# Nanobody substitutions against an intercellular adhesion molecule domain

An exposed protein edge that mixes greasy and charged side chains is awkward to bind: a partner must cover the hydrophobic surface without stranding charges or backbone groups away from water. The target here, an intercellular adhesion molecule N-terminal domain-containing protein from Chiloscyllium punctatum, presented such a site, with methionine, isoleucine and leucine among glutamates and lysines. All structures and binding outcomes were computed, not measured.

Target sequence: MDSRLTSLAECIWLFKLLFIVTATVTGLEVSIDVNPTAVEFGGSIEMNCSTTCPKPTINMEHKAGVNFIRTKGSTWYKDYFPSVQQWDLTPACSVMCISELKEKTANVTVYSK

Starting nanobody: QVQLQESGGGLVQAGGSLRLSCAASGNTSSPKLWGWYRQAPGKEREFVASIFREDMTNYADSVKGRFTISRDNAKNTVYLQMNSLKPEDTAVYYCAVNLRSGDLDLGRAGYWGQGTQVTVSS

In silico complex, binder last:
């Protein structure tokens, strides 16, 4: 009987258990994407906040007086700005997943001709 | 240091309502993330509801539509309005807060109250 073979099989099982435990402890992920990352004043921009949370509560904050059109999926919010009317455009997205909260921000460069 | 004091528990008939309160003291900063958990006899503690600031709330599926979490920043207090109560809602209810900045998780780094008993008779 080869004890090295028995020990290898046990290591493989322990490695699989560690991998399973590690995978089940994966944390909440939130991403915010802006397109384009630089926009002319009066131009249009789209912002997408998405998450790995299966049943999230999402909120994307903008400064007061900002006009945008929001569409929603089960794990994402998308905000479309048809005409950027502010020089300081810094979106923040907050996601709550059960009892965990994560927030992401993005920077947008607003320029003039 | 923060201390949490729950109140408002008691005995109520099925279909009835209760309002739980949890007041935080001993810290000058207002907590941004609050939550309620519950533990029935012989069961593990389970998530009930959470609130971040005033506008983001989350609920366990078993209480959604019946329970409402809210807060009063001036009183440093969170509330749980429990309507249409069922015998299955019988548990000790705990409030929790997270005082850290950045990414927050009540289950890992929160402060907890001592709990208040809610009993729903059929």
């Amino acid at each position: 009987m080869d004890s090295r073979l028995t020990s290898l099989a046990e290591c493989i099982w322990l490695f699989k258990l560690l991998f399973i435990v590690t995978a089940t402890v994966t944390g909440l992920e939130v991403s915010i994407d802006v397109n384009p990352t630089a926009v002319e004043f009066g131009g249009s921009i789209e912002m997408n906040c998405s998450t790995t949370c299966p049943k999230p509560t999402i909120n994307m904050e903008h400064k007061a007086g900002v006009n945008f059109i929001r569409t929603k999926g089960s794990t994402w919010y998308k905000d479309y700005f048809p005409s950027v009317q502010q020089w300081d455009l810094t979106p923040a997205c907050s996601v709550m997943c059960i009892s965990e909260l994560k927030e992401k921000t993005a920077n947008v460069t607003v320029y003039s001709k | 240091q923060v201390q949490l004091q729950e109140s408002g528990g008691g005995l109520v008939q099925a279909g009835g309502s209760l309002r739980l309160s949890c007041a935080a003291s001993g810290n000058t900063s207002s907590p941004k993330l609050w939550g309620w958990y519950r533990q029935a006899p012989g069961k593990e503690r389970e998530f009930v509801a959470s609130i971040f600031r005033e506008d983001m709330t989350n609920y366990a599926d078993s209480v959604k539509g019946r329970f409402t979490i809210s807060r009063d920043n001036a009183k440093n207090t969170v509330y749980l309005q429990m309507n249409s109560l069922k015998p299955e809602d019988t548990a000790v209810y705990y409030c929790a807060v997270n005082l850290r900045s950045g990414d927050l998780d009540l289950g890992r780094a929160g402060y907890w109250g001592q709990g208040t008993q809610v009993t729903v008779s059929s």

Numbering runs sequentially along each chain, without an antibody scheme. All substitutions were in the nanobody, and each mutant was built from and compared with the incumbent, the best design up to then.

## The loops around target Met96

The first mutant, leucine 33 to tyrosine in CDR1 with threonine 57 to isoleucine in CDR2, came out far behind in the prediction. Leu33 had grazed target Met96 and Ser99, and the backbone of binder Thr57 had hydrogen-bonded to target Thr57. The mutant could not be placed reliably, leaving the cause open.

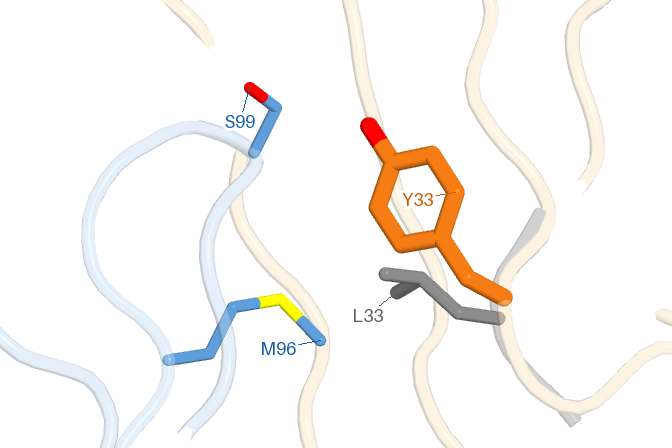
Leucine 33 to tyrosine, overlaid on the earlier pose by target Met96 and Ser99, with the old side chain gray, the new one orange and target residues blue. In every panel, a dashed line is a polar contact in that particular model; the discussion ignores those that don't recur across predictions.

Phenylalanine 52 to tyrosine with leucine 106 to tryptophan ranked lower. Phe52 had rested on target Met96 and Leu101, while Leu106 in CDR3 lay against target Ser99 and paired with its backbone. No dependable complex emerged, though a bulky indole might have crowded that pairing.

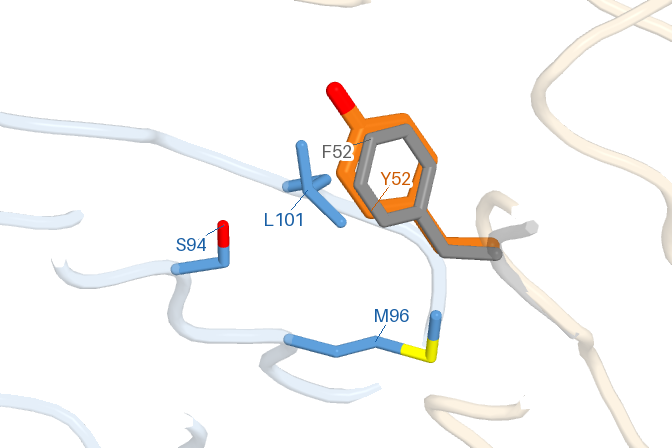
Phenylalanine 52 to tyrosine, overlaid on the earlier pose near target Ser94, Met96 and Leu101.

Serine 50 to tryptophan, arginine 53 to valine and arginine 108 to lysine together ranked far lower, with no trustworthy placement. Ser50 had hydrogen-bonded to the backbone of target Ile98, Arg53 had formed a salt bridge with target Glu103, and Arg108 had lacked a lasting contact. Valine could not replace the charge, and tryptophan was probably too large for the serine's space.

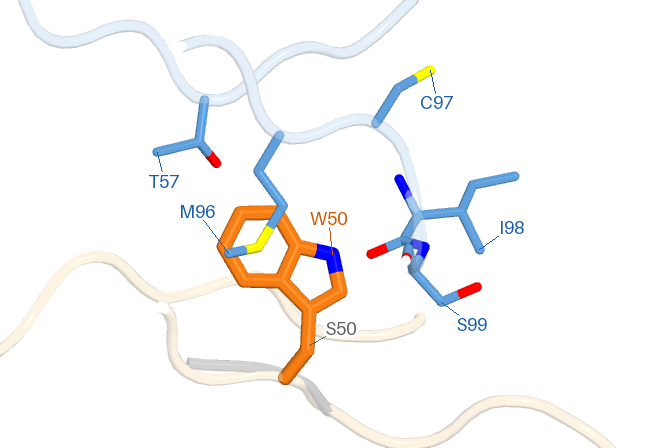
Serine 50 to tryptophan, overlaid on the earlier pose near target Met96, Ile98 and Ser99.

## CDR3 and CDR2 along the target strands

Leucine 104 to lysine with aspartate 105 to asparagine came out ahead in the prediction and became the incumbent. Lys104 kept the backbone pairing with target Leu101 and added side-chain packing there. Asn105 still lay against target Glu100, but without the aspartate's repelling charge. Both substitutions made CDR3 less negative, which plausibly suited this acidic stretch. Elsewhere, Ser50 gained packing with target Met96, Phe52 and Asn58 lost it, and Asn58 lost its hydrogen bond to the target Ile98 backbone.

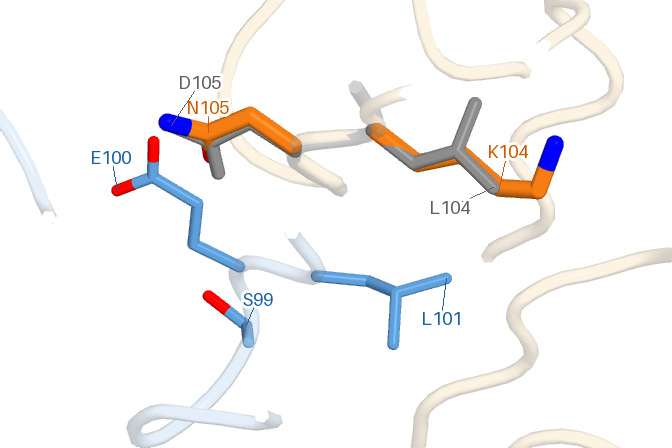
Leucine 104 to lysine and aspartate 105 to asparagine beside target Ser99, Glu100 and Leu101.

A CDR2 mutant with isoleucine 51 to alanine, phenylalanine 52 to leucine and aspartate 55 to tyrosine fell far behind in the prediction. Ile51 had only brushed target Met96, Phe52 had covered target Leu101, and Asp55 had sat near the similarly charged target Glu61. Any relief of that repulsion was evidently not enough, and the binding mode became uncertain.

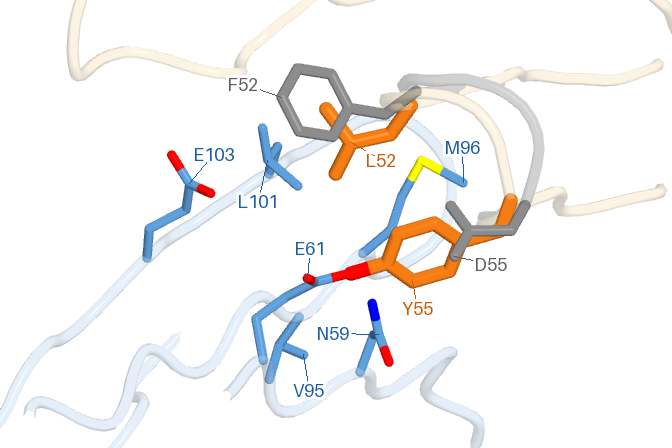
Aspartate 55 to tyrosine and phenylalanine 52 to leucine, overlaid on the earlier pose near target Asn59, Glu61, Met96 and Leu101.

Phenylalanine 52 to tyrosine with threonine 57 to valine ranked about level and was not retained. The ring still met target Leu101, and Val57 kept the hydrogen bond to target Thr57, which used the binder's backbone and needed no side-chain hydroxyl.

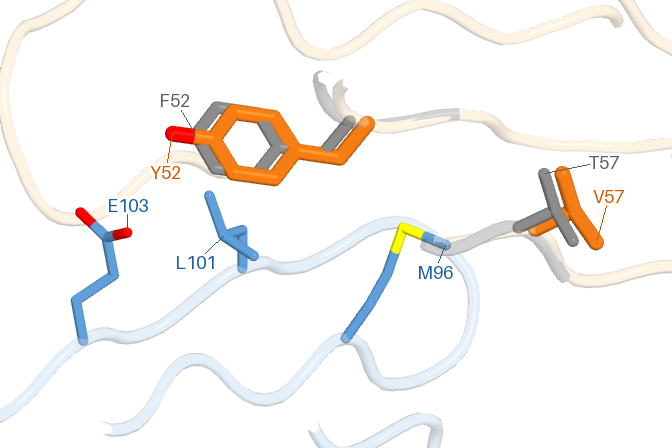
Phenylalanine 52 to tyrosine and threonine 57 to valine near target Met96, Leu101 and Glu103.

Combining phenylalanine 52 to tyrosine, lysine 104 to tyrosine and leucine 106 to glycine gave a far lower ranking, without a credible pose. Lys104 and Leu106 had paired with the backbones of target Leu101 and Ser99. Since Tyr52 had just been tolerated, suspicion fell on CDR3, where glycine would remove packing and might loosen the strand.

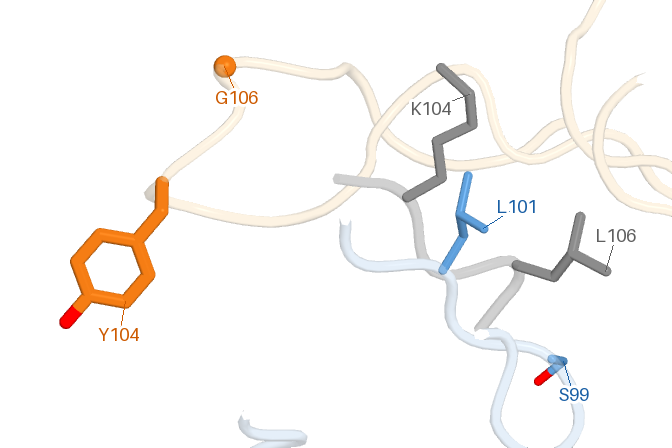
Lysine 104 to tyrosine and leucine 106 to glycine, overlaid on the earlier pose by target Ser99 and Leu101.

Phenylalanine 52 to tyrosine with aspartate 103 to serine came out behind in the prediction. Tyr52 stayed on target Leu101 and added a hydrogen bond to target Glu103. However, Asp103 had lain against target Lys102 and bonded to the target Glu103 backbone, whereas serine only skimmed target Leu101 and Lys102. That loss probably outweighed the new bond.

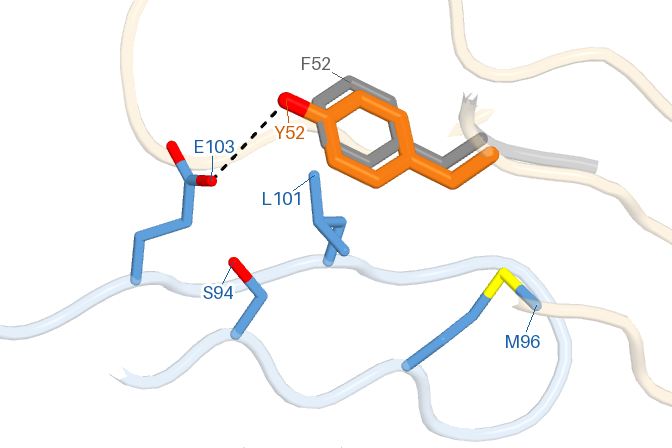
Phenylalanine 52 to tyrosine among target Ser94, Met96, Leu101 and Glu103.

The mutant carrying serine 50 to leucine, arginine 53 to tyrosine and threonine 57 to isoleucine ranked lower. Leu50 touched target Met96 and Ser99 but gave up the bond to the target Ile98 backbone. Tyr53 lost the arginine's salt bridge, by then with target Glu61, and Ile57 lost the backbone bond to target Thr57. In the framework, Tyr37 let go of target Ser99 and Asp61 of target Lys55. Added packing from Leu33, Phe52 and Asn58 apparently could not repay these polar losses.

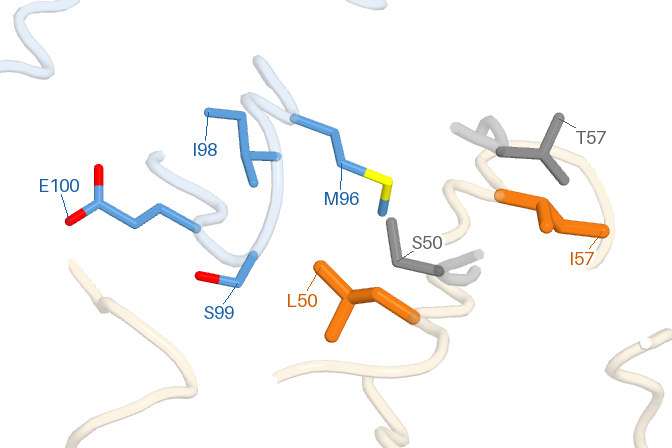
Serine 50 to leucine and threonine 57 to isoleucine near target Met96, Ile98 and Ser99.

Phenylalanine 52 to tyrosine, threonine 57 to valine and alanine 109 to glycine ranked higher, and all three were carried forward. Tyr52 and Val57 preserved the contacts with target Leu101 and Thr57. That pair alone had been neutral, which pointed to Gly109 in CDR3. Neither alanine nor glycine engaged the target there, so contacts did not explain the gain; greater loop freedom was one possibility.

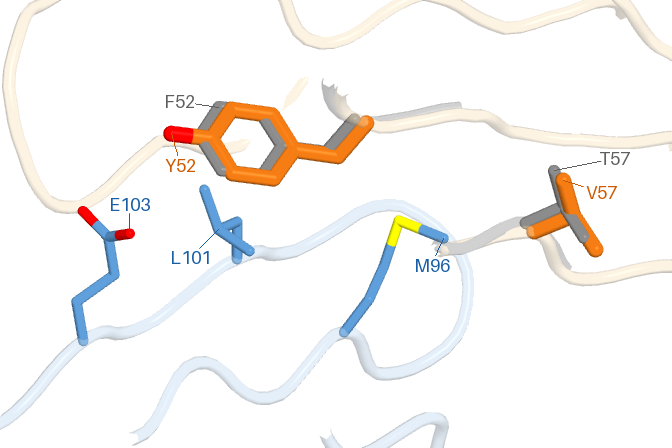
Phenylalanine 52 to tyrosine and threonine 57 to valine beside target Met96, Leu101 and Glu103.

## The region facing target Lys102

Glycine 102 to leucine with aspartate 103 to serine came out far behind in the prediction, with no reliable binding mode. Gly102 had lightly touched target Leu101 and Glu103. Replacing it may have strained the loop, while serine again removed the carboxylate beside target Lys102.

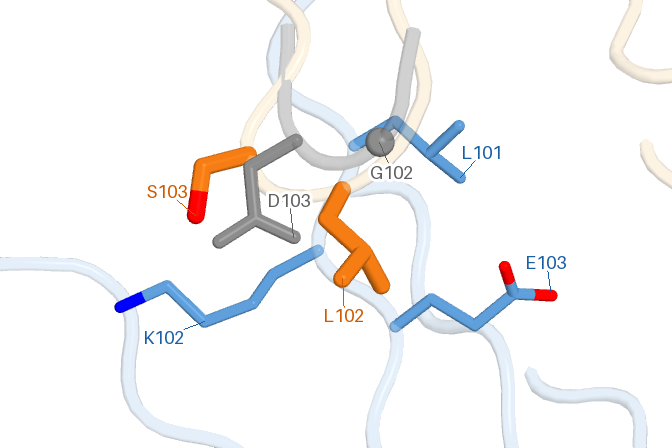
Aspartate 103 to serine and glycine 102 to leucine by target Leu101, Lys102 and Glu103.

Leucine 33 to proline, arginine 53 to glutamate and aspartate 103 to leucine also ranked far lower, and the complex was unresolved. Leu33 had been a marginal contact, but glutamate reversed the charge that had paired with target Glu61, and leucine could not supply Asp103's side-chain hydrogen bonding. Any of the three might have contributed.

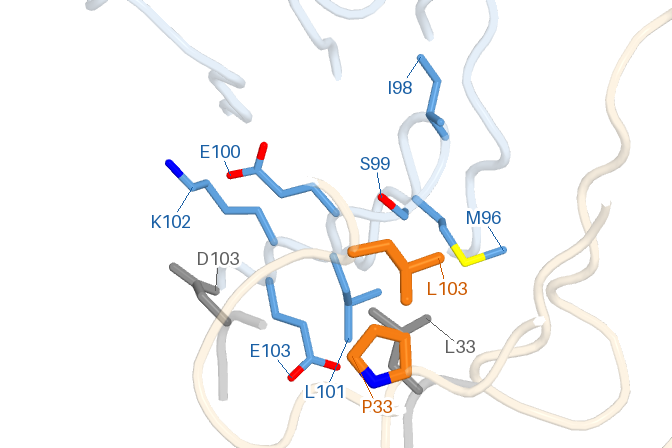
Aspartate 103 to leucine and leucine 33 to proline, overlaid on the earlier pose along target Met96 and Ile98 through Glu103.

## The hydrophobic patch and its borders

Serine 30 to arginine, asparagine 58 to valine and glycine 107 to glutamate came out ahead in the prediction, giving a new incumbent. Asn58 had only skirted target Met96 and Ile98, whereas valine settled against both, and Tyr52 gained packing with target Met96. Arg30 in CDR1 stayed clear of the target, and Glu107 just reached target Ser99. A hydrophobic side chain on a hydrophobic patch was the likeliest explanation, although Val58 was not tested alone.

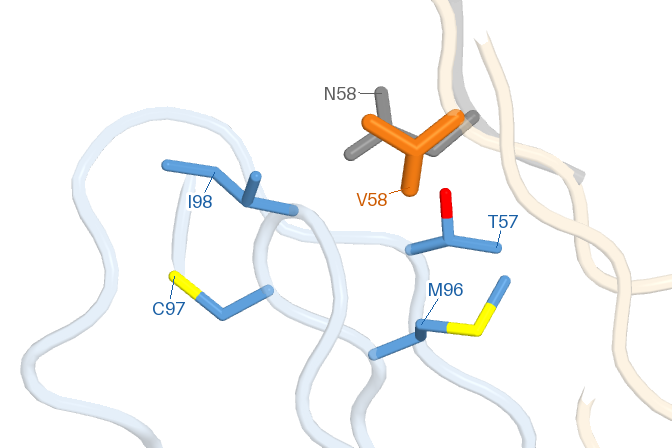
Asparagine 58 to valine beside target Thr57, Met96, Cys97 and Ile98.

With tyrosine 52 to leucine, methionine 56 to histidine and valine 58 to leucine, the design ranked far lower. Met56 had spanned target Thr57 to Asn59 and Ser94 to Met96, but histidine merely brushed target Glu61 and Glu103. Leu52 kept target Leu101 and lost Met96. The nanobody moved, with Leu58 taking over much of the methionine's site and framework Phe47 leaving target Ile98 and Ser99.

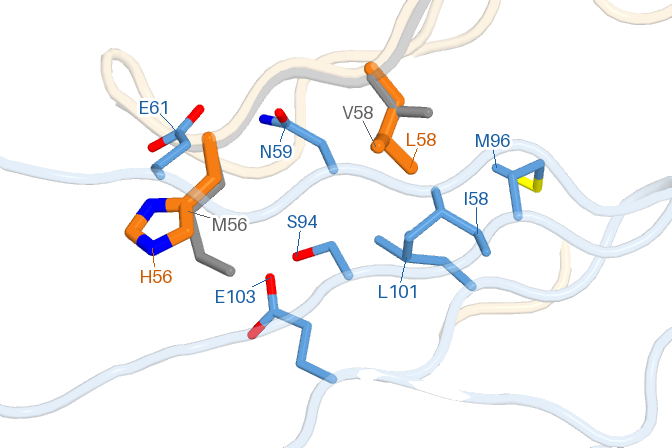
Valine 58 to leucine and methionine 56 to histidine, with the old binder overlaid on the new pose near target Asn59, Glu61, Met96 and Glu103.

Methionine 56 to glutamine with glycine 102 to methionine finished far behind in the prediction. Gln56 traded broad packing for hydrogen bonds to target Ser94 and Glu103, and Met102 found no lasting partner. The binder again slid, pulling Tyr37 and Phe47 off target Ser99. Methionine's flexible, nonpolar chain at 56 may have helped hold the original alignment.

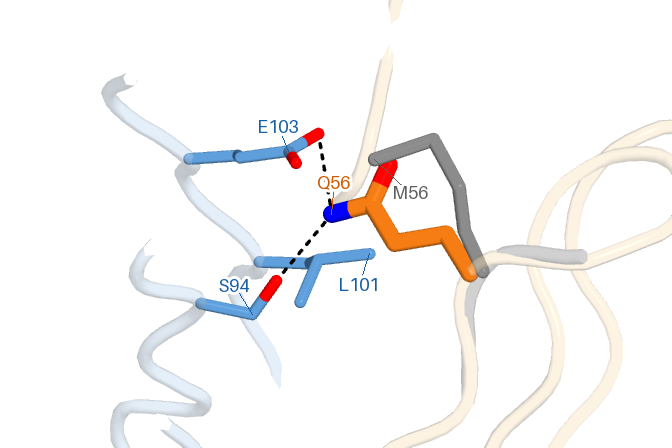
Methionine 56 to glutamine, with the old binder overlaid on the new pose near target Ser94, Leu101 and Glu103.

Tyrosine 52 to lysine, aspartate 55 to glutamine and methionine 56 to serine ranked far lower, yielding no convincing complex. Asp55 had only grazed target Asn59, so the likelier cost was stripping the ring and the methionine from around target Met96.

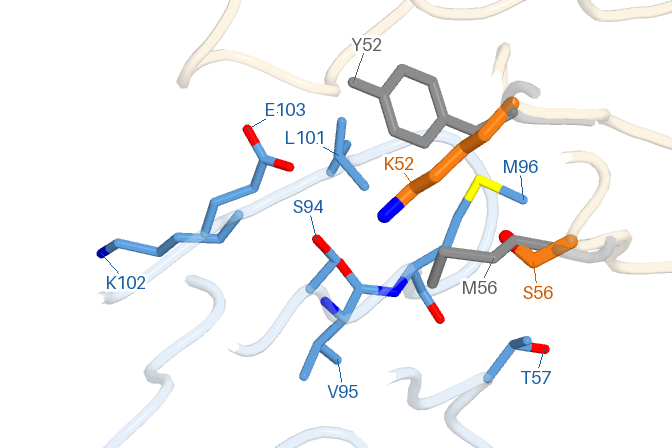
Methionine 56 to serine and tyrosine 52 to lysine, overlaid on the earlier pose near target Thr57, Ser94, Met96 and Leu101.

## CDR3 beside the target glutamates

Tyrosine 52 to glutamine, aspartate 103 to tryptophan and asparagine 105 to aspartate came out far behind in the prediction. Gln52 kept target Leu101 but lost Met96. Trp103 reached target Glu100 and Lys102 while forfeiting the bond to the target Glu103 backbone. Asp105 bonded to target Ser99, which Tyr37 released, but restored the negative charge beside target Glu100. The new contacts evidently did not compensate.

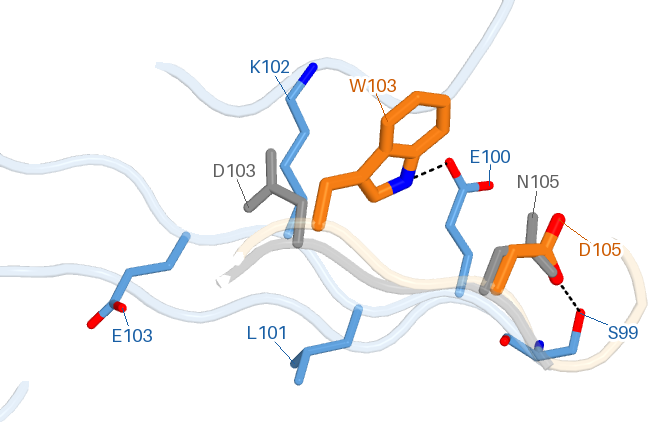
Aspartate 103 to tryptophan and asparagine 105 to aspartate along target Ser99 through Glu103.

The combination of serine 50 to alanine, aspartate 103 to glycine and lysine 104 to arginine ranked far lower. Ala50 lost the bond to the target Ile98 backbone, and Gly103 disengaged. Arg104 kept its pairing with target Leu101 and gained a salt bridge to target Glu103, but in a displaced complex where Tyr37 and Phe47 had left target Ser99.

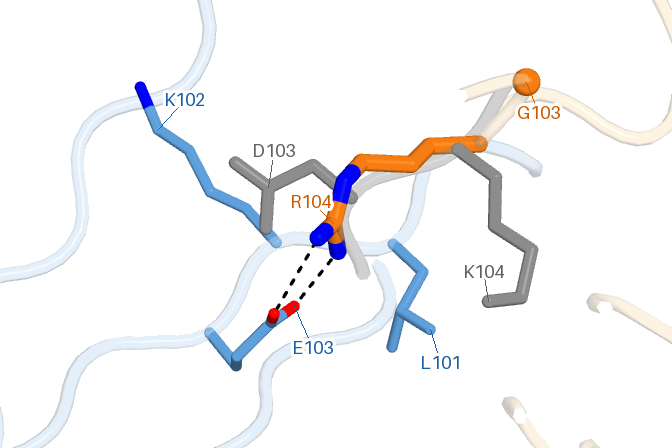
Lysine 104 to arginine and aspartate 103 to glycine near target Leu101, Lys102 and Glu103.

Leucine 33 to tryptophan with aspartate 103 to tyrosine likewise fell far behind in the prediction and could not be positioned with confidence. Large rings replaced a light contact near target Met96, Ser99 and Leu101 and the carboxylate beside target Lys102. Crowding and lost polar pairing were both plausible causes.

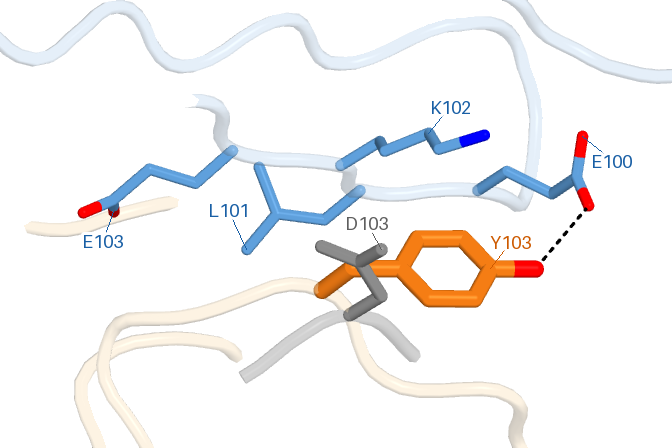
Aspartate 103 to tyrosine, overlaid on the earlier pose along target Glu100 through Glu103.

## What the predictions favored

The best design carried Arg30, Tyr52, Val57, Val58, Lys104, Asn105, Glu107 and Gly109. It ranked far higher than the start, with a moderately confident predicted interface.

Final nanobody: QVQLQESGGGLVQAGGSLRLSCAASGNTSRPKLWGWYRQAPGKEREFVASIYREDMVVYADSVKGRFTISRDNAKNTVYLQMNSLKPEDTAVYYCAVNLRSGDKNLERGGYWGQGTQVTVSS

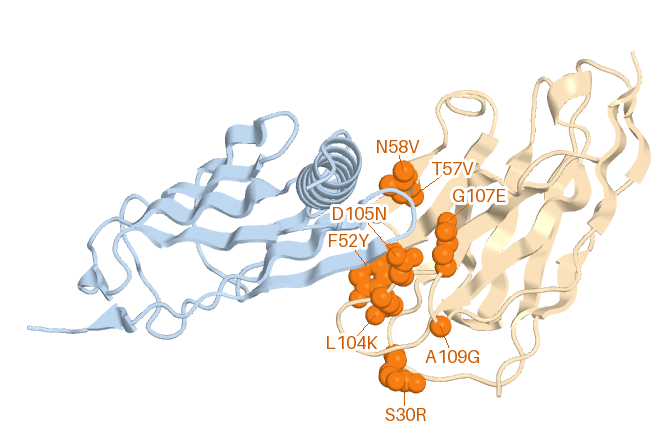
The final complex, with the target pale blue, the nanobody pale orange and side chains that differ from the start as orange spheres.

The predictions favored hydrophobic cover for target Met96, Ile98 and Leu101: an aromatic ring at binder position 52, methionine at 56, valine at 58 and framework Phe47. They also favored backbone pairing of Lys104 and Leu106 with target Leu101 and Ser99, a neutral Asn105 beside target Glu100, and glycine at 109. Around this core, the preferred designs kept the small hydroxyl of Ser50 on the target Ile98 backbone, Tyr37 on target Ser99 and Asp103 beside target Lys102, along with salt bridges from Arg53 to target Glu61 and Asp61 to target Lys55.

The predictions disfavored polar replacements for Met56, nonaromatic residues at 52, bulky residues at 33, 50 or 102, and an acid at 105. Every mutant that replaced Ser50, Arg53 or Asp103 ranked lower. Because substitutions always came in groups, these preferences remained inferences about individual positions.